Client: The target is a CheW-like domain-containing protein from Burkholderiales, with this sequence: MTHHQAVAPASPASASYGRASAKEDALQYLTFLLGDEVFAMDIRSVREIIQHGAMTVVPLMPEFVRGVINLRGAVVPVIDLQSRFGRPVAQPGKKTCVIIFDVGPEGDRVELGLLVDAVSEVVDIAPSQIEPPPQFGTSIAREYIHGLGKVGASFIVILEPEKALNIDDMAALAAQGHRV

The starting design is a 93-residue minibinder: GARAALEAAGVRISESARYRRALRALDADPEVERVFLADLETFRAAALASPDPNTYRYARMLIETDDYRYDFLVRYDVDEGTFEILLARRERR

This is the structural model for those sequences.
Amino acid sequence: MTHHQAVAPASPASASYGRASAKEDALQYLTFLLGDEVFAMDIRSVREIIQHGAMTVVPLMPEFVRGVINLRGAVVPVIDLQSRFGRPVAQPGKKTCVIIFDVGPEGDRVELGLLVDAVSEVVDIAPSQIEPPPQFGTSIAREYIHGLGKVGASFIVILEPEKALNIDDMAALAAQGHRV
Amino acid sequence: GARAALEAAGVRISESARYRRALRALDADPEVERVFLADLETFRAAALASPDPNTYRYARMLIETDDYRYDFLVRYDVDEGTFEILLARRERR
Repeated sequence: MTHHQAVAPASPASASYGRASAKEDALQYLTFLLGDEVFAMDIRSVREIIQHGAMTVVPLMPEFVRGVINLRGAVVPVIDLQSRFGRPVAQPGKKTCVIIFDVGPEGDRVELGLLVDAVSEVVDIAPSQIEPPPQFGTSIAREYIHGLGKVGASFIVILEPEKALNIDDMAALAAQGHRV
Repeated sequence: GARAALEAAGVRISESARYRRALRALDADPEVERVFLADLETFRAAALASPDPNTYRYARMLIETDDYRYDFLVRYDVDEGTFEILLARRERR
């Protein structure tokens, strides 16, 4: 199968991931900081990472919708998961960035931005090394967590950020084409 | 090989799985290596020309051959002057 996408000024390329699926290969996760805590998300939904910059505040949206940005002409809502988790909004720093990711079913995908204090690394975690979400008291709701991934001797919380969001509301905001 | 070329271009190398995948991909296809290295230089030039005060710059580099699509995510640290490969994937077209 050949999919031609916009190609930088260089030669075309493709991959042989099918060999990886013939054995239990690790999946890749982007790790990032919210405050001083490390979280992870599936790299497959990540489209790009951009530096933190100015945003347009959108009235009447929940506080965790920090605003919208103009990404190559598209309106992209930017989400602050710390605020979504009921925590104070973090102050931007020199390493603050926005992870652009997409969510939703094929044909109806929405691009969103996730405001993070820093991106750390991409780690490999095999499906067999992911444990079910633990029960938390009043911190992070269990339904927002994909699982706990074992990395070395430690566990990292793997989030499903789209589960913490109303995707229809995010899609409506993006589709209105608000000027930014 | 590709390790030496990456180090000469200012890429910080580790023994992580993502770097092993990157090295295997670049060693297997010298044309992809050449394109990737040229893209790094273009990216460095753009990052250095930018007045943006942020420490990090990011670029997604897609390189396609007849048989494969290569997908790299690269971070440039303006303060250190070095690159880090955050993602390296090769997919059959």

Where does it sit?

Consultant: Mostly against the target's strands and a loop around its Lys94. Binder Tyr58 and Leu73 cover target Ile49, while binder Arg60 and Arg75 hydrogen-bond to the target backbone. Binder Arg18 and Arg21 form salt bridges with target Glu121 and Asp124, and a binder loop meets target Gln51 and Lys94. All structures and binding outcomes here are predictions, with no experimental measurements behind them.

Client: With that as the baseline, what does Y70V do?

Consultant: It is predicted to weaken binding. Binder Tyr70, in the second strand, has no lasting target contact, yet the valine mutant cannot be placed reliably. The aromatic ring may support the binder's own fold, and it stays.

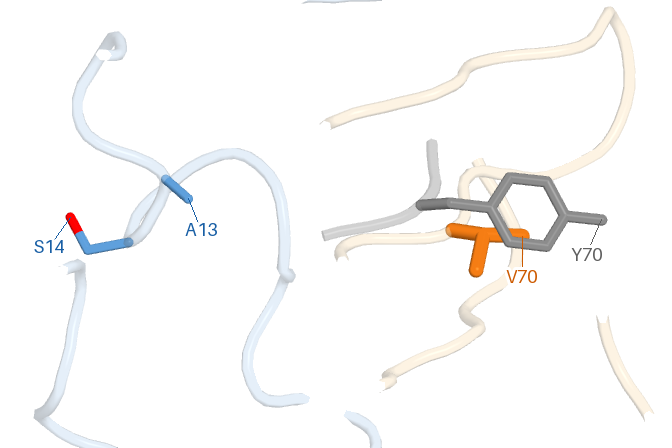
Y70V near target Ala13 and Ser14, with the old side chain gray, the new one orange and target residues blue. These views use one predicted model apiece and draw its polar contacts as dashes; the text counts only contacts that most of the models share.

Client: And S50D/R93S?

Consultant: Predicted affinity increases greatly, making this the baseline. Neither binder loop position had a steady contact before, and now Asp50 only grazes target Gln51. The binder resettles, however: its Asn54 hydrogen-bonds to the backbone of target Thr96 and its Thr55 rests against target Lys94, while its Arg75 releases target Ser120. Neither substitution can be credited alone.

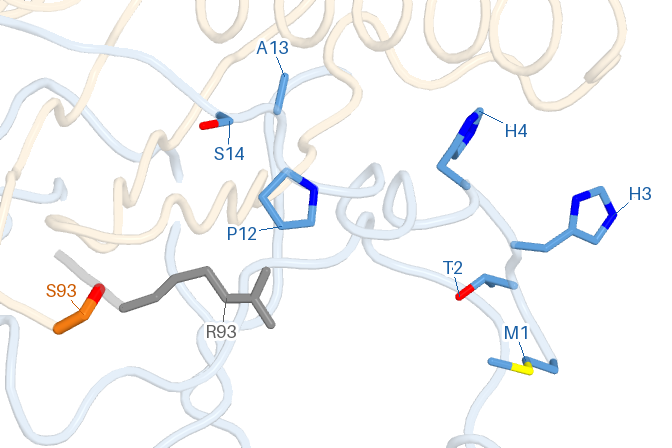
R93S, with target residues including Met1, His3 and Pro12.

Client: What about D39S/L62P?

Consultant: Predicted affinity is much lower, so both are dropped. Binder position 39, in the third helix, stays off the target, and Pro62 only brushes target Ala8. Binder Asn54 loses its bond to target Thr96. Proline lacks a backbone NH and may disturb the first strand.

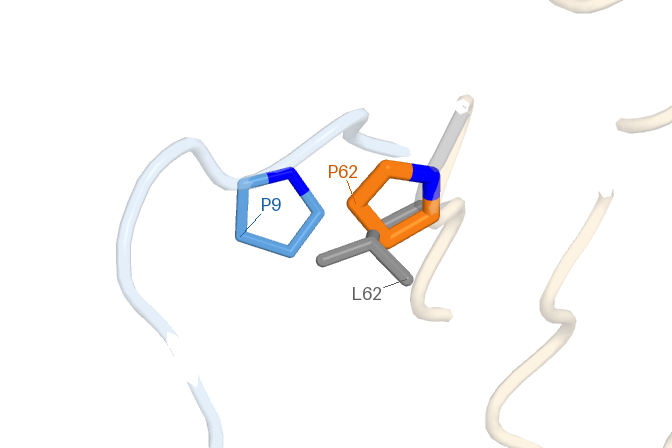
L62P near target Pro9, with the old binder laid onto the new pose.

Client: How does L87Y fare?

Consultant: Predicted affinity decreases, and leucine stays. Binder Leu87, in the third strand, lies against target Val122. Tyrosine also reaches target Gln28 and Ile43 as the binder moves, so the contacts alone do not explain the decline.

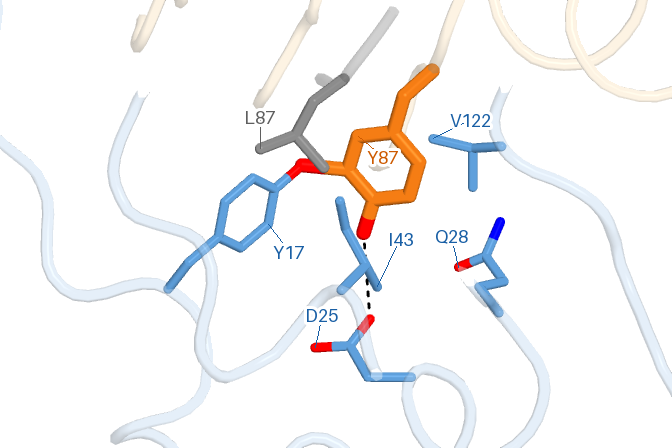
L87Y, with target residues including Gln28, Ile43 and Val122.

Client: What happens with E31V/L62M/Y68Q?

Consultant: This mutant is predicted to weaken binding and is set aside. These helix and strand positions have no persistent target contact before or after, and binder Arg75 even regains its bond to target Ser120. The interface offers no clear cause.

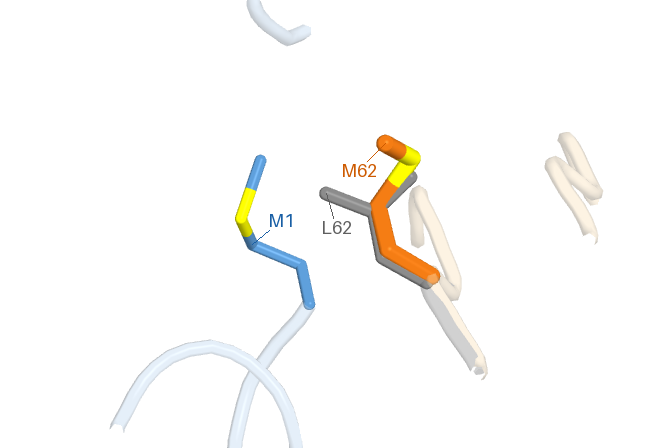
L62M near target Met1, with the old binder overlaid on the new pose.

Client: And T55P?

Consultant: Predicted affinity decreases sharply, so threonine remains. Binder Thr55, in the loop, shares a backbone-to-backbone hydrogen bond with target Lys94. Proline still leans on that lysine but loses the bond. That may be costly in this loop arrangement, despite a new salt bridge from binder Asp79 to the same lysine.

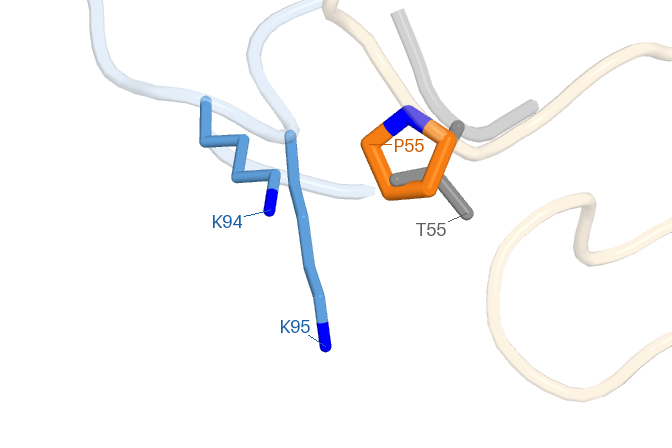
T55P beside target Lys94 and Lys95.

Client: What about T55D/R89H?

Consultant: Predicted affinity is far lower, and neither is kept. Binder Asp55 preserves threonine's contacts with target Lys94, so that backbone bond is no guarantee. In the third strand, His89 hydrogen-bonds to target Gln28, which arginine only skimmed. Binder Arg60 loses a bond to the backbone of target Arg47, which may contribute.

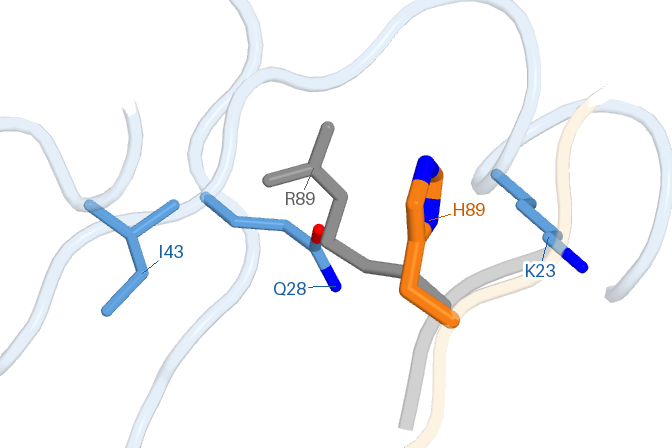
R89H with target Lys23, Gln28 and Ile43.

Client: How does Y58L/T65N compare?

Consultant: It is predicted to weaken binding greatly, leaving the baseline unchanged. Binder Tyr58, in the first strand, covers target Ile49, Cys97 and Val119, whereas binder Thr65 has no regular partner there. The mutant has no dependable placement. Leucine may cover this hydrophobic patch less well than a broad ring, though its effect is not isolated.

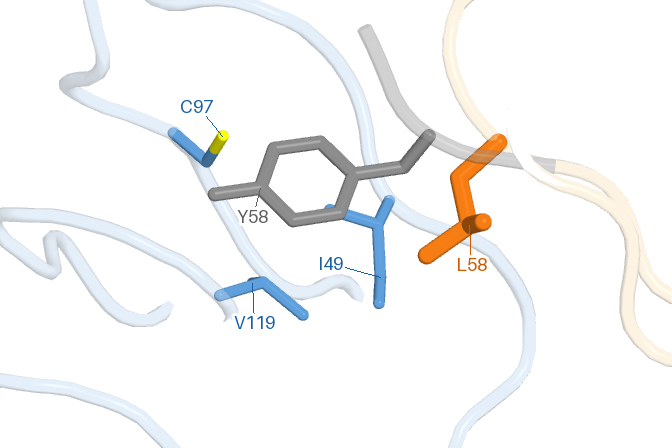
Y58L with target Ile49, Cys97 and Val119.

Client: And A59G/R75K/L86Y?

Consultant: Predicted affinity decreases steeply, and all three strand substitutions are dropped. Binder Arg75 bonds to the backbone of target Val119, while binder Ala59 and Leu86 make only glancing contacts. The mutant's position is uncertain. Lysine may miss arginine's bonding geometry, glycine may loosen the strand, or tyrosine may crowd the interface.

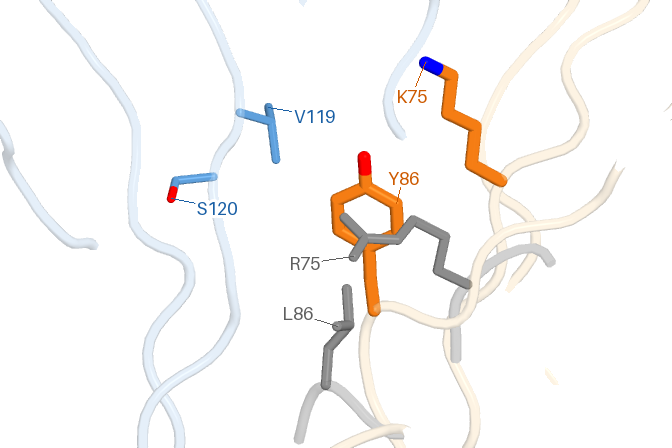
L86Y and R75K near target Val119 and Ser120.

Client: What does D50Y do?

Consultant: Predicted affinity is much lower, so aspartate stays. Binder Asp50 only just reaches target Gln51, but with tyrosine no convincing complex emerges. Since serine and aspartate both allow one, this loop position probably suits a small polar residue.

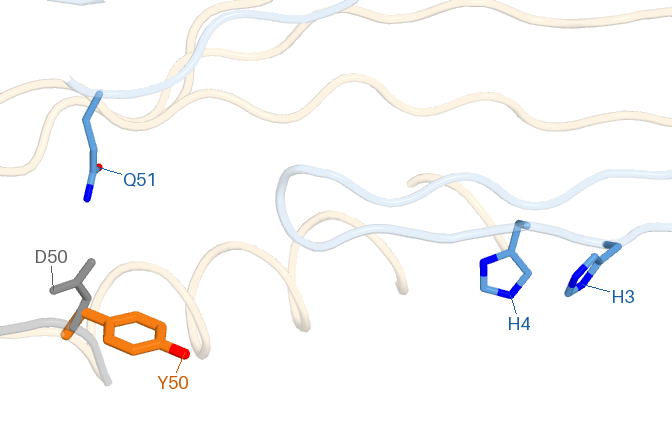
D50Y with target His3, His4 and Gln51.

Client: And D39Y?

Consultant: It is predicted to weaken binding and is not kept. Tyrosine gives this previously unengaged helix position a contact with target Val7, but the binder moves and its Arg60 loses the backbone bond to target Arg47. The new contact may not repay that displacement.

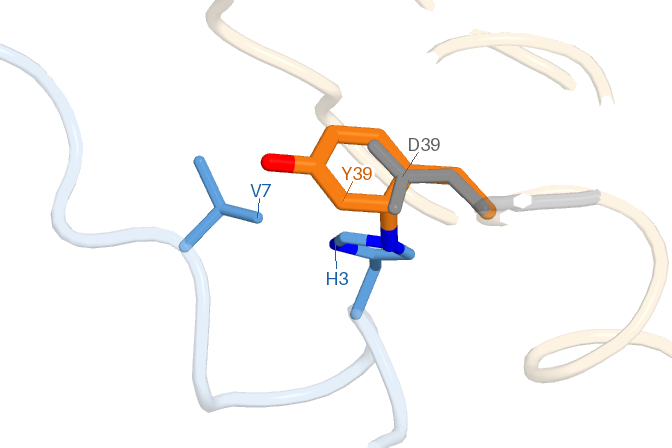
D39Y near target His3 and Val7, with the old binder laid onto the new pose.

Client: What about Y58F/L87Q?

Consultant: Predicted affinity decreases greatly, and the baseline holds. Binder Tyr58 and Leu87 both meet hydrophobic surface, around target Ile49 and Val122 respectively, and the mutant finds no trustworthy fit. Removing the tyrosine hydroxyl, putting polar glutamine against valine, or both could be responsible.

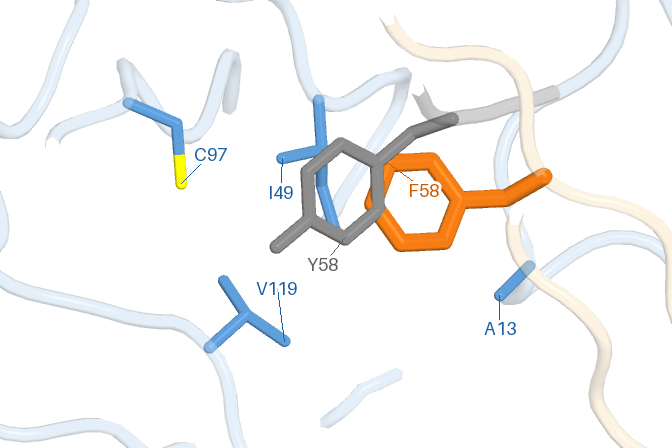
Y58F with target Ala13, Ile49, Cys97 and Val119.

Client: How does D52G fare?

Consultant: It is predicted to strengthen binding and joins the baseline. Aspartate and glycine alike scarcely touch target Gln51, but binder Asn54 gains a bond to the backbone of target Lys94, and binder Arg75 to that of target Ser120. Binder Thr55 stops resting against the lysine. Glycine's backbone freedom may let the loop settle more favorably.

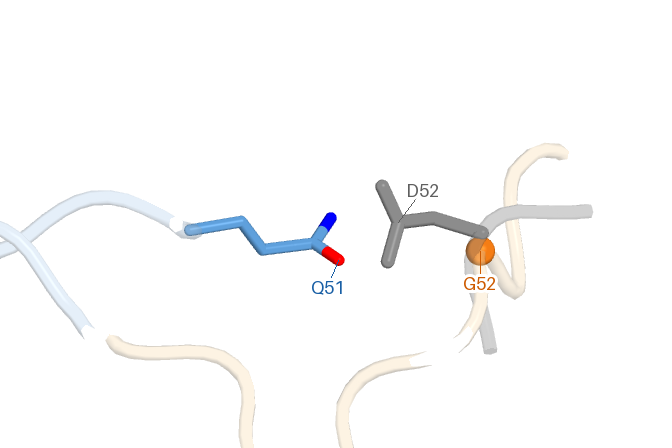
D52G near target Gln51, with the old binder overlaid on the new pose.

Client: And T55P on this baseline?

Consultant: Here predicted affinity is higher, and proline is carried forward. Position 55 again loses its backbone bond to target Lys94, but binder Asp50 and Pro51 gain backbone hydrogen bonds to target Gln51. Binder Asn54 leaves that glutamine and switches its bond from the backbone of target Lys94 to Lys95. Only Gly52 distinguishes this from the earlier T55P mutant, so it plausibly lets the loop accommodate a rigid proline.

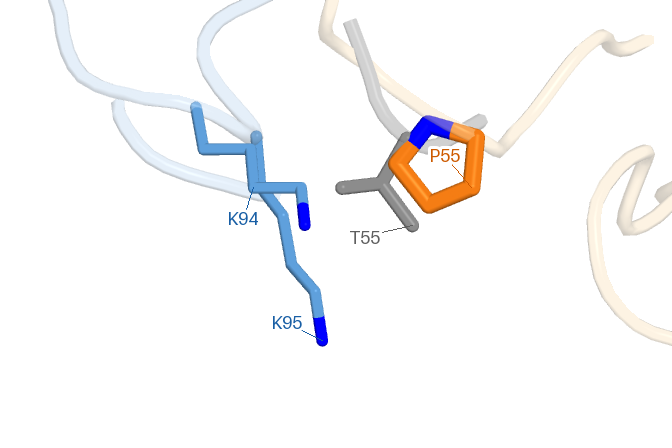
T55P with target Lys94 and Lys95.

Client: What does P51A do?

Consultant: Predicted affinity is about the same, and proline stays. Either residue at this binder loop position hydrogen-bonds to target Gln51 through its backbone, which may be why the side chain matters little.

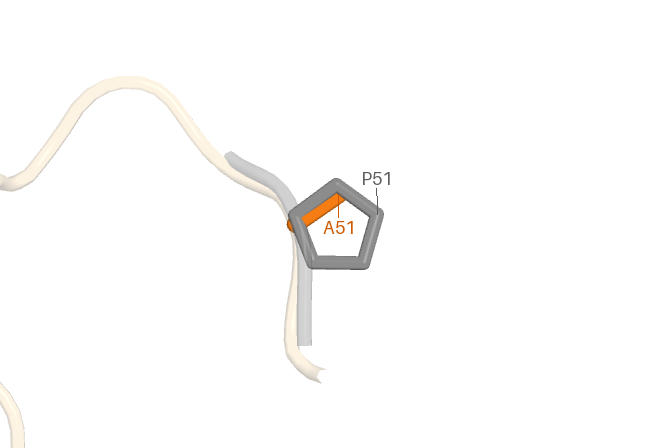
P51A, with no target residue close enough to be drawn.

Client: What about R57K/R60K/L87F?

Consultant: This mutant is predicted to weaken binding severely and is dropped. In the binder's first strand, Lys57 retains little of arginine's contact with target Gln51, and Lys60 lies against target Arg47 instead of bonding to the backbone of target Val46. Binder Asp50 and Pro51 also lose their bonds to the glutamine. These losses may outweigh binder Phe87's added reach to target Ile43.

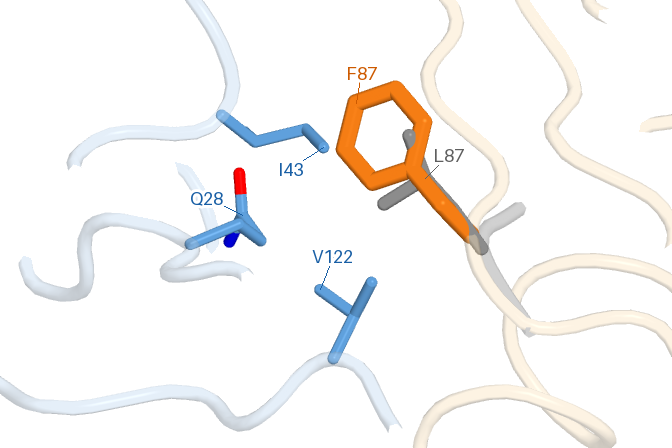
L87F with target Gln28, Ile43 and Val122.

Client: And A17P/R18G/L87Y?

Consultant: Predicted affinity increases, and all three enter the baseline. In the binder's second helix, Pro17 gains contact with target Asp124, while Gly18 gives up the salt bridge to target Glu121. Binder Tyr87 adds target Ile43 to leucine's contacts, and binder Arg75 gains a bond to the backbone of target Val119. L87Y alone lowered predicted affinity earlier, so any benefit from it seems to depend on context.

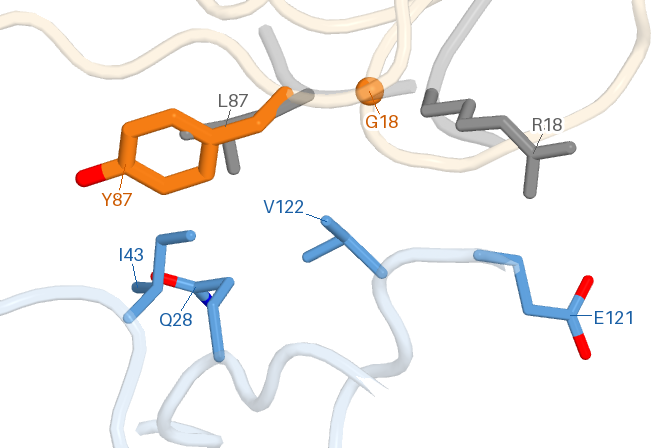
L87Y and R18G with target Gln28, Ile43, Glu121 and Val122.

Client: What happens with P17A?

Consultant: Predicted affinity is essentially unchanged, so proline remains. Alanine only brushes target Asp124, where proline sat more closely. The preceding gain therefore probably owes more to R18G, L87Y or their combination.

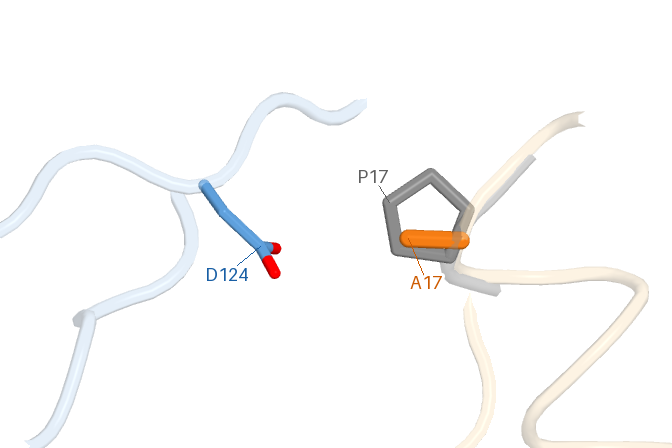
P17A beside target Asp124.

Client: Which design is best overall?

Consultant: The one carrying A17P/R18G/S50D/D52G/T55P/L87Y/R93S, with a confidently modelled interface and far higher predicted affinity than the start: GARAALEAAGVRISESPGYRRALRALDADPEVERVFLADLETFRAAALADPGPNPYRYARMLIETDDYRYDFLVRYDVDEGTFEILYARRERS

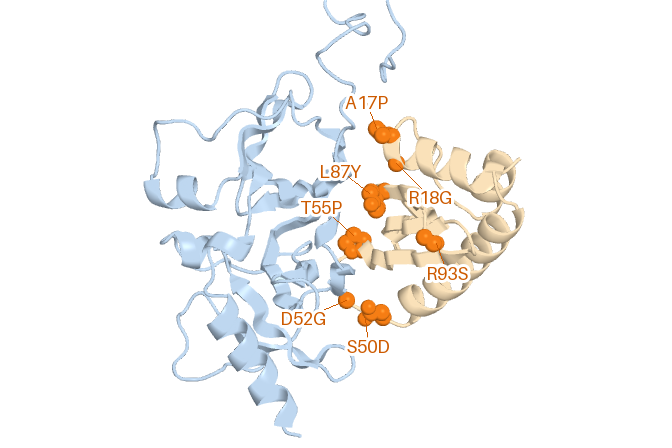
The final complex, with the target pale blue, the binder pale orange and side chains that differ from the start as orange spheres.

Client: What does this target want from a binder?

Consultant: The predictions favor hydrophobic cover for target Ile49 and Val119, supplied by binder Tyr58 with help from Leu73. Target Val122 takes leucine or, in a suitable context, tyrosine at binder position 87. Binder arginines 60 and 75 supply hydrogen bonds to the target backbone, and binder Arg21 pairs with target Asp124.

In the binder loop, they favor a small polar residue at 50, asparagine at 54 for the backbone of target Lys95 and Thr96, and glycine at 52 together with proline at 55. Just beyond, binder Tyr56 and Arg57 lie against target Lys95 and Gln51.

They disfavor tyrosine at binder positions 39 and 50, valine at 70, and Pro55 without Gly52. Replacing binder Tyr58, swapping interface arginines for lysine and putting proline at 62 also look risky, though those appear only in combined mutants. Extra contacts alone do not ensure higher predicted affinity.